A minibinder against a Paenibacillus tail assembly chaperone

The starting design was an 83-residue helical minibinder that lay with its first two helices against a tail assembly chaperone from Paenibacillus. All structures here were computed rather than measured, and every statement about binding is a prediction drawn from a modeled interface.

Target sequence: MAKSNKLTMAKLNAVDSKNNQRKTIYVTSENYEVNVHTYFRESLMEDAVTEYIALVEELRTQTELDDVLIRGTLSLFNVLVMKKFTDLPFPKQMDLGSLISISRKFMDNGITNEVINSFPKEELDKLEQRFKAAQQQAAKVIAEMAVASVAQAQEISDAG

Starting binder sequence: NEDEKEENEEIAEEIEDIVFKLFPLAGQAAFDSSSDDDDRDEFIEEVIDQVIKELAELIKALRSGASIDEIKKALKEAKQLIS

The two are predicted to dock like this:
Amino acid sequence: MAKSNKLTMAKLNAVDSKNNQRKTIYVTSENYEVNVHTYFRESLMEDAVTEYIALVEELRTQTELDDVLIRGTLSLFNVLVMKKFTDLPFPKQMDLGSLISISRKFMDNGITNEVINSFPKEELDKLEQRFKAAQQQAAKVIAEMAVASVAQAQEISDAG
Amino acid sequence: NEDEKEENEEIAEEIEDIVFKLFPLAGQAAFDSSSDDDDRDEFIEEVIDQVIKELAELIKALRSGASIDEIKKALKEAKQLIS
């Protein structure tokens, strides 16, 4: 009697456990230990995109669009990759301002470069492709915010 | 007024295109900074910095009521930096 190869829960768990691929890197001149994922789980990539979309919507609530905010928005992909696929420390409060602040700390101390370059290129490329639509939306939000102040100024002028 | 709305839409589309093009450049600079090609990485980061600075000044000019022609000229200059 031929034995069927059915997917059992035990076999599913065994298959899934192979996705826990990690490595250790060392950052800064102090050689602090950071554990990084070498395989990006689909569900974590989806979570990262969902968080990015929420942060893009938070942009709309900012009172002033300046170079710090624009630069911070450009860094959000890297900071969310670091948040989801490493054990780097992140503050408990994860609003847009807090993420931009810690992103600058990681960048200024060379941690971002070390960590991002440690990931397999194929995994980063997969995640970047998932972010494209959300990045287009971020660019659109920034453009809308920039133009909104013109419409307000023109309304005041027309009324006078 | 439809003319002002059309011009604002054109300005927004230009800004959106410029910002969207910055995302891959910013990622490229982060990846390449660990390579032996340090001069290219510094050039890309200088381009990003200059474009962001131009955008911030453009936004400030928009808020202060600068003419549409001044805004479009600034947009053209920013686009040339990233082309």

The binder's first helix ran along the target helix spanning Gln135 to Val150, then crossed target Leu74 to end near Ile116 and Asn117. Its second helix covered the target's Leu65 to Leu74 stretch, where binder Asp49 formed a salt bridge with Arg71, and also reached Ala146 to Val150. Each mutant was made from the parent, the best design at that point, and compared with it. Edited positions always belong to the binder, and their contact partners to the target.

The first mutant was Leu22Val + Phe31Thr + Ile48Val. Leu22 had rested on target Leu74, which Ile48 only grazed, and Phe31 had covered Ile116 and Leu124. Predicted binding was reduced. Val22 still reached Leu74, but Val48 did not, and Thr31 kept Ile116 and gained a backbone hydrogen bond to Asn117 while losing Leu124. Three smaller side chains probably left less hydrophobic surface buried.

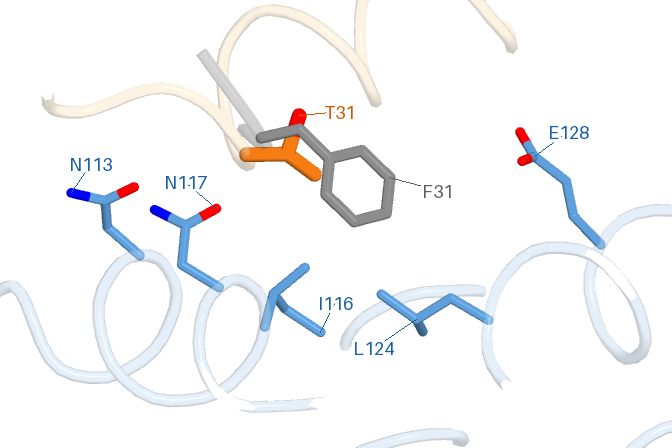
Phe31Thr near target Ile116, Asn117 and Leu124, with the old side chain gray, the new one orange and target residues blue. Each close-up shows one of several predicted models, with close polar atoms joined by dashes; some don't hold up in repeat predictions, and the text doesn't count them.

Glu16Ile + Phe20His + Leu55Gly came next. Glu16 had hydrogen-bonded to target Gln136 and lain against Ala139 and Lys140, Phe20 had covered Gln135 and Gln136, and Leu55 had brushed Ile70. Predicted binding fell sharply, and the mutant could not be placed reliably on the target. Isoleucine cannot make the glutamate's hydrogen bond, and glycine may have weakened the second helix.

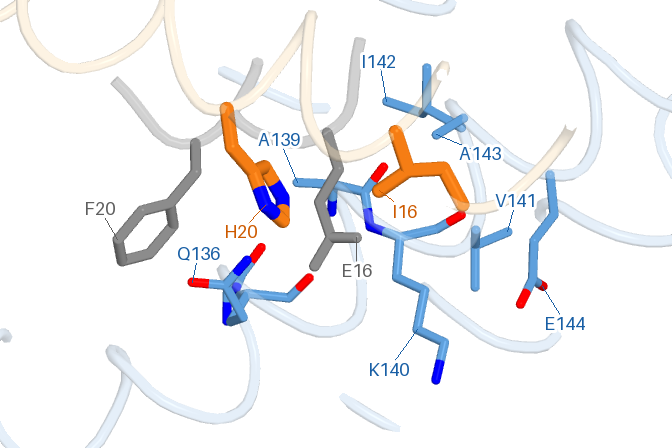
Phe20His and Glu16Ile, laid onto the parent's pose, beside target Gln135, Gln136, Ala139 and Lys140.

Glu16Leu + Leu22Trp + Phe31Lys altered the binder's contacts with target Gln136, Leu74 and the Ile116/Leu124 patch, respectively. The combination was expected to hurt badly. No trustworthy pose emerged, but tryptophan could have crowded Leu74, and lysine would have brought a charge to a hydrophobic surface.

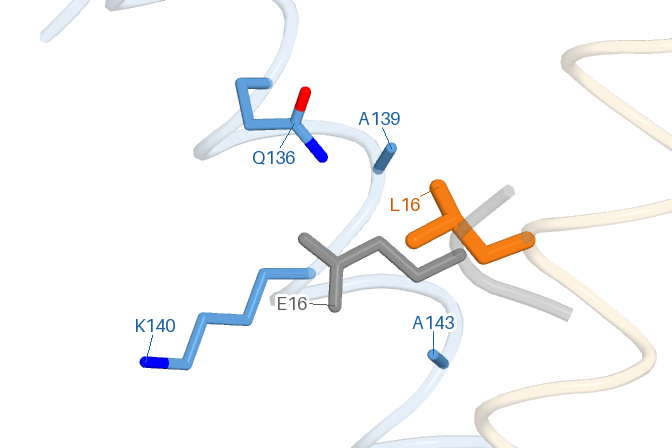
Glu16Leu, laid onto the parent's pose, near target Gln136, Ala139 and Lys140.

In Glu4Arg + Val19Asn + Phe31Leu, the original glutamate had skimmed target Gln154, the valine had sat on Ala139 and Ile142, and the phenylalanine on Ile116 and Leu124. Predicted binding was greatly reduced, with the binder's placement left uncertain. One plausible cause was burying asparagine's polar amide against two nonpolar side chains.

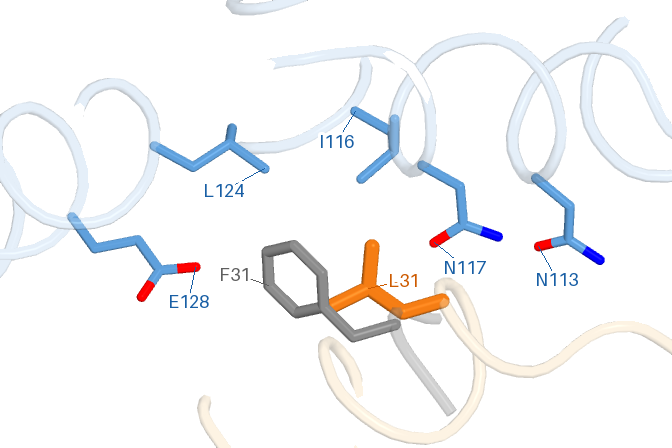
Phe31Leu beside target Ile116, Asn117 and Leu124.

Glu16Gln + Phe20Glu + Phe23Gly replaced the two binder residues on target Gln136, along with Phe23, which had spanned Thr73, Leu74 and Gln135. A large loss of binding was predicted. Gln16 stayed against Ala139 and Lys140 without the hydrogen bond, Glu20 met Gln136 and Ala139, and Gly23 scarcely reached Leu74. Removing a ring that bridged two target helices likely left a gap in the middle of the interface.

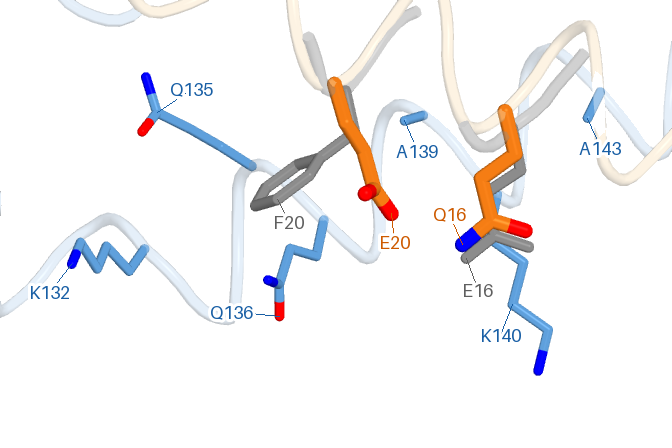
Glu16Gln and Phe20Glu facing target Gln135, Gln136, Ala139 and Lys140.

Glu16Ala + Val19Leu + Ile52Phe involved both helices. Glu16 and Val19 had flanked target Ala139, while Ile52 had nestled among Asp67, Ile70, Arg71 and Leu74. Predicted binding dropped steeply, and modeling found no dependable arrangement. The larger side chains may not have fitted these close-packed sites, and alanine offered no polar group for Gln136.

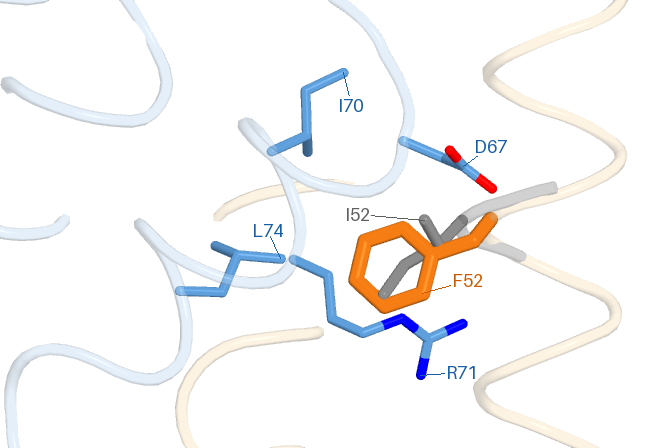
Ile52Phe among target Asp67, Ile70, Arg71 and Leu74.

Glu16Asp + Phe31His + Ser34Tyr shortened the acid that reached target Gln136 and changed two loop residues, Phe31 on Ile116 and Leu124, and Ser34 on Asn117. These edits were expected to hurt severely. Without a credible pose the cause stayed open, though aspartate's shorter reach and histidine's polarity were both candidates.

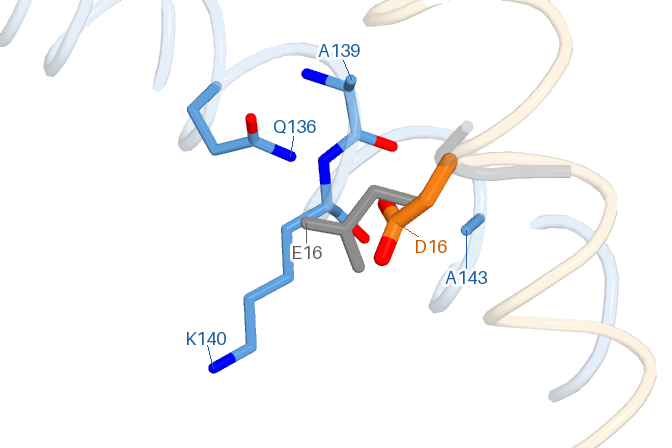
Glu16Asp, laid onto the parent's pose, near target Gln136 and Lys140.

Phe20Ala + Phe23His + Ser33Gln exchanged the two rings around target Gln135, plus a serine in faint contact with Asn113 and Asn117. Predicted binding was much reduced, and the complex had no well-defined structure. Histidine keeps a ring at position 23, but a smaller, more polar one that presumably suits Leu74 less well.

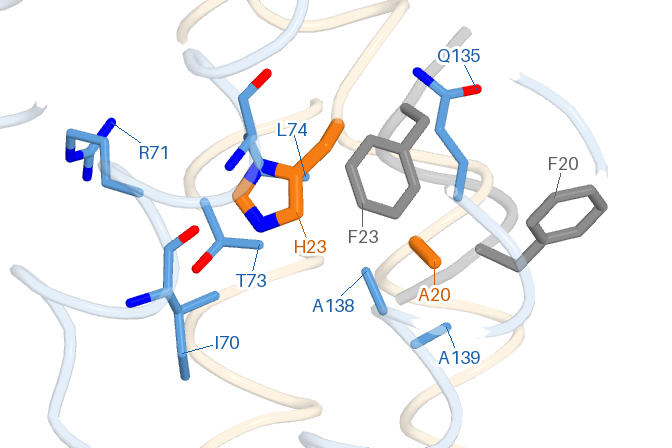
Phe23His and Phe20Ala, laid onto the parent's pose, near target Thr73, Leu74 and Gln135.

Asn8Asp + Phe20Leu + Phe23Trp changed the same two rings and an asparagine that had leaned on target Val150. Again predicted binding was far lower. The binder shifted, with Asp8 hydrogen-bonding to Gln154 and Leu20 moving to Ala139, Lys140 and Ala143. Trp23 spread over Thr73, Leu74, Ala138, Ala139 and Ile142 and hydrogen-bonded to Gln135. Meanwhile, binder Ile15 lost Ala143 and Glu16 lost its bond to Gln136. The bulky indole may have won its contacts by pushing the helix out of position.

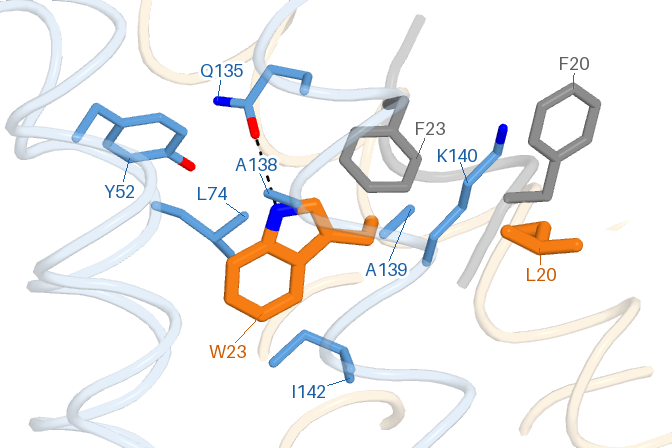
Phe23Trp and Phe20Leu, with the parent laid onto the new pose, near target Leu74, Gln135, Ala139 and Ile142.

Glu4Met + Glu16Ala + Phe20Leu swapped out a marginal contact with target Gln154 and both side chains on Gln136. Predicted binding declined heavily. Met4 remained marginal, Ala16 hardly reached the target, and Leu20 held only Gln136. Thinner packing along this target helix was the likely cost.

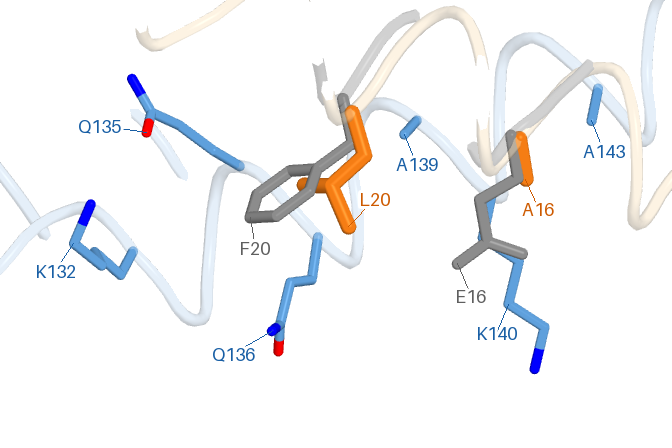
Glu16Ala and Phe20Leu opposite target Gln136, Ala139 and Lys140.

Phe20Glu + Pro24Gly + Gly27Glu paired the ring on target Gln135 and Gln136 with two positions that had no stable contact. Predicted binding was essentially unchanged. Glu20 made only glancing contact, Gly24 stayed clear, and Glu27 lay against Glu128 despite their like charges. Binder Glu16 also lost its hydrogen bond, while Phe23 traded Thr73 for Ala138. The contacts did not explain the outcome well, but it suggested that neither the Phe20 ring nor that bond was indispensable.

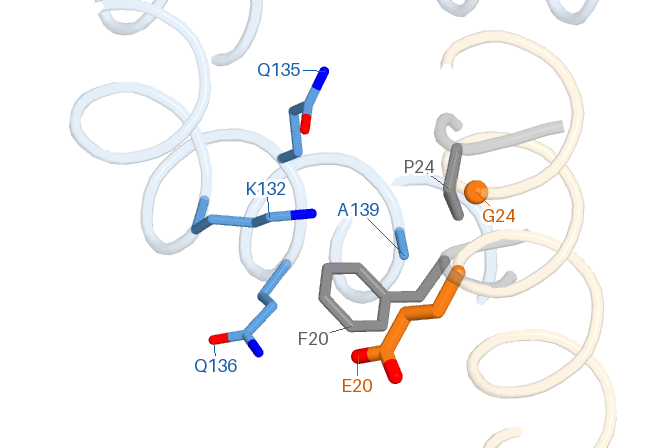
Phe20Glu and Pro24Gly near target Lys132, Gln135 and Gln136.

Ala12Phe + Glu16Met + Phe20Asn ran along one face of the first helix, from the alanine on target Val147 to the pair on Gln136. Binding was predicted to be far weaker. Phe12 reached Lys140, Ala143, Glu144 and Val147, Met16 kept Ala139 and Lys140, and Asn20 was nearly out of contact. The added packing apparently could not offset the losses near Gln136.

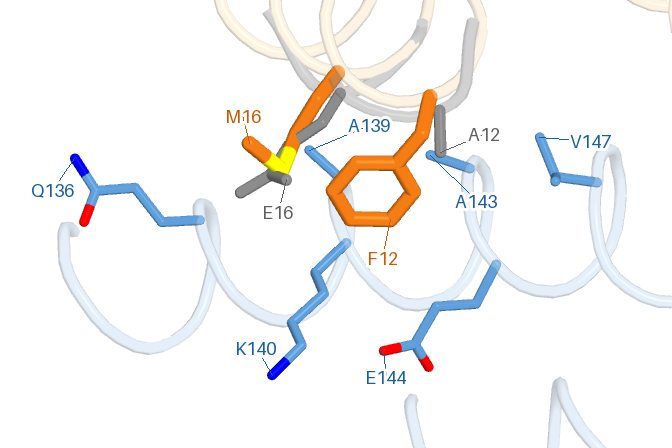
Glu16Met and Ala12Phe along target Gln136, Lys140, Ala143 and Val147.

Before Glu4Leu + Ala56Glu + Leu62Phe, Glu4 had grazed target Gln154, Ala56 had sat on Asp67, and Leu62 on Ala146 and Val150. Predicted binding was strongly reduced. The pose moved, leaving Leu4 and Glu56 off the target and Phe62 on Val147, while binder Ile52 lost Leu74 and Arg63 lost Ser149. Repulsion between Glu56 and the target's Asp66 and Asp67, or the bulk of Phe62, may have displaced the helix.

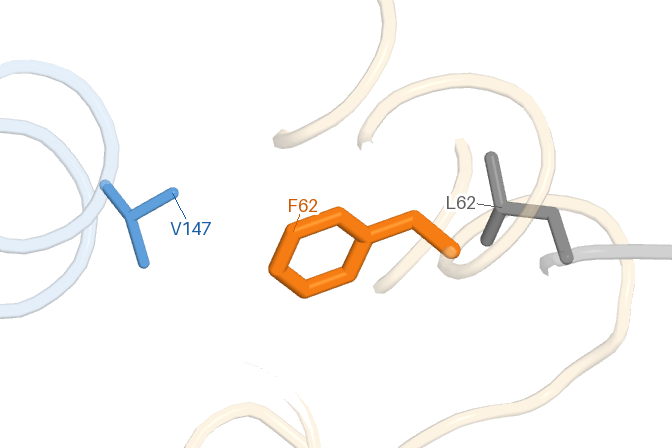
Leu62Phe beside target Val147, with the parent laid onto the new pose.

Glu16Arg + Ala30Leu + Leu55Ile reversed the charge next to target Lys140, enlarged an alanine whose backbone had bonded to Asn117, and reshaped a light contact with Ile70. This set was expected to hurt considerably. Arg16 lay on Ala139 and Lys140 with no bond to Gln136, Leu30 met Thr112, Asn113 and Ile116 but lost the Asn117 bond, and Ile55 changed little. The missing bonds and a positive charge beside Lys140 could all have contributed.

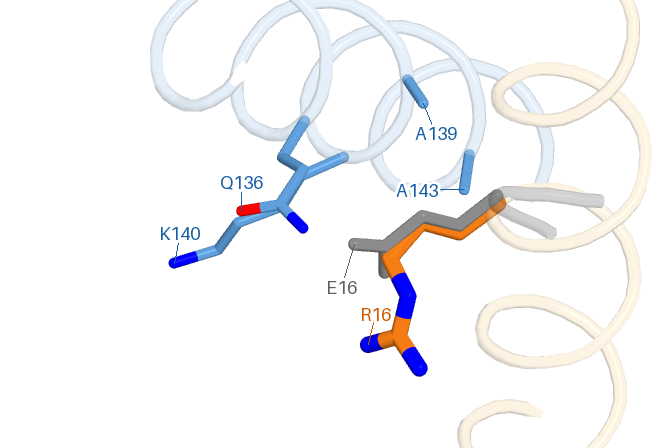
Glu16Arg next to target Gln136, Ala139 and Lys140.

Gly27Met + Ala30Thr + Asp32His changed that same alanine at target Asn117 and two residues with no lasting contact. Predicted binding was improved, and this mutant became the parent. Met27 reached Phe77, Leu124 and Glu128, Thr30 added Ile116 while keeping the backbone bond, and His32 brushed Asn117. Although binder Arg63 lost Ser149, covering unused hydrophobic surface probably outweighed that.

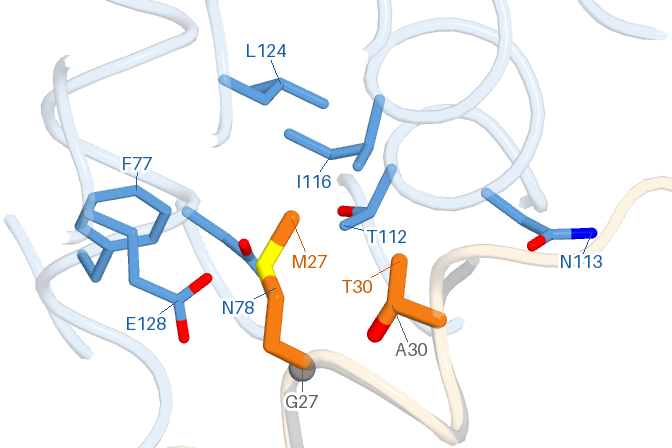
Ala30Thr and Gly27Met among target Phe77, Asn78, Ile116, Leu124 and Glu128.

Asn8Tyr + Phe31Met + Ala56Leu was built on this new parent, in which Asn8 touched target Val147, Phe31 touched Ile116, Lys121 and Leu124, and Ala56 touched Asp67. The edits were expected to help, and all three were carried forward. Tyr8 settled on Val150, Met31 kept only Leu124, and Leu56 extended across Asp66, Asp67 and Ile70. Binder Arg63 regained Ser149, while Ile52 lost Asp67 and Leu74. Larger uncharged side chains at 8 and 56 may have filled out the interface, though no edit was tested alone.

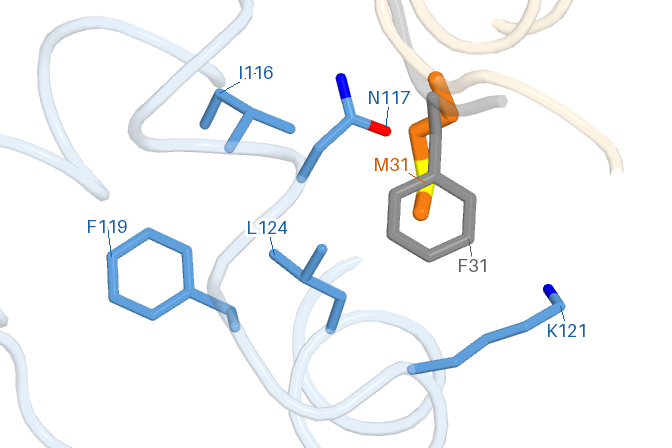
Phe31Met near target Ile116, Lys121 and Leu124.

In Lys5Ala + Ala26Thr + Arg63Lys, Lys5 had been off the interface, Ala26 just within reach of target Leu74, and Arg63 against Ser149. Predicted binding stayed about level, so the parent was kept. Ala5 remained clear, Thr26 pressed on Leu74, and Lys63 retained Ser149. The similar chemistry of lysine and arginine may explain the tolerance at 63.

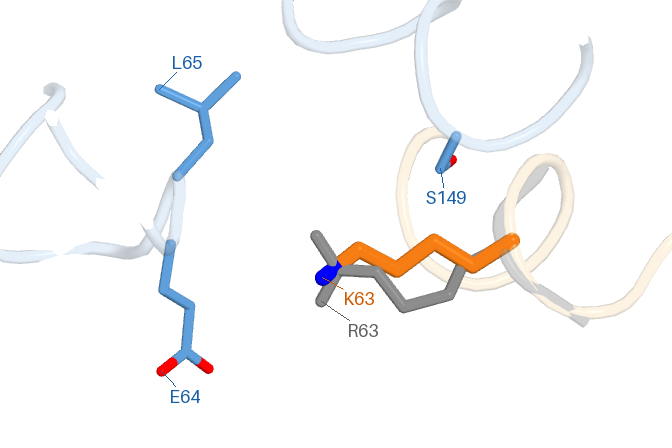
Arg63Lys near target Glu64, Leu65 and Ser149.

The best design overall carried Asn8Tyr + Gly27Met + Ala30Thr + Phe31Met + Asp32His + Ala56Leu. Its predicted binding was improved over the start, and its confidently modeled interface also showed a hydrogen bond from binder Thr30 to target Asn78.

Final binder sequence: NEDEKEEYEEIAEEIEDIVFKLFPLAMQATMHSSSDDDDRDEFIEEVIDQVIKELLELIKALRSGASIDEIKKALKEAKQLIS

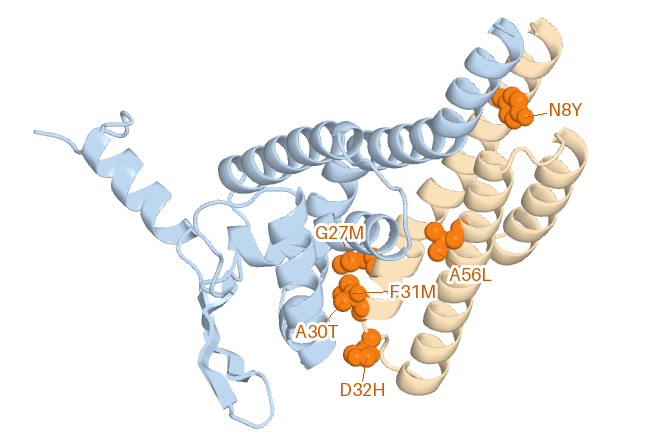
The final complex, with the target pale blue, the binder pale orange and side chains that differ from the start as orange spheres.

The predictions favored keeping the center of the first helix intact, with compact Val19 on target Ala139 and Ile142, Phe23 bridging Leu74 and Gln135, and Glu16 beside Gln136 and Lys140. Every mutant that altered one of these fared much worse, although always with other edits present. Phe20 appeared more negotiable. The best model also retained hydrophobic binder residues at 15, 22, 52, 59 and 62, and the salt bridge from Asp49 to target Arg71.

Around that center, the predictions favored a long hydrophobic side chain at 27 for target Phe77 and Leu124, threonine at 30 for Asn78 and Asn117, and a nonpolar residue at 31 that reached Leu124. Tyrosine at 8 on target Val150 and leucine at 56 on Ile70 also accompanied a gain. They disfavored combinations that put polar residues at 19, 23 or 31, an acid at 56, or bulkier rings at 22, 23, 52 or 62.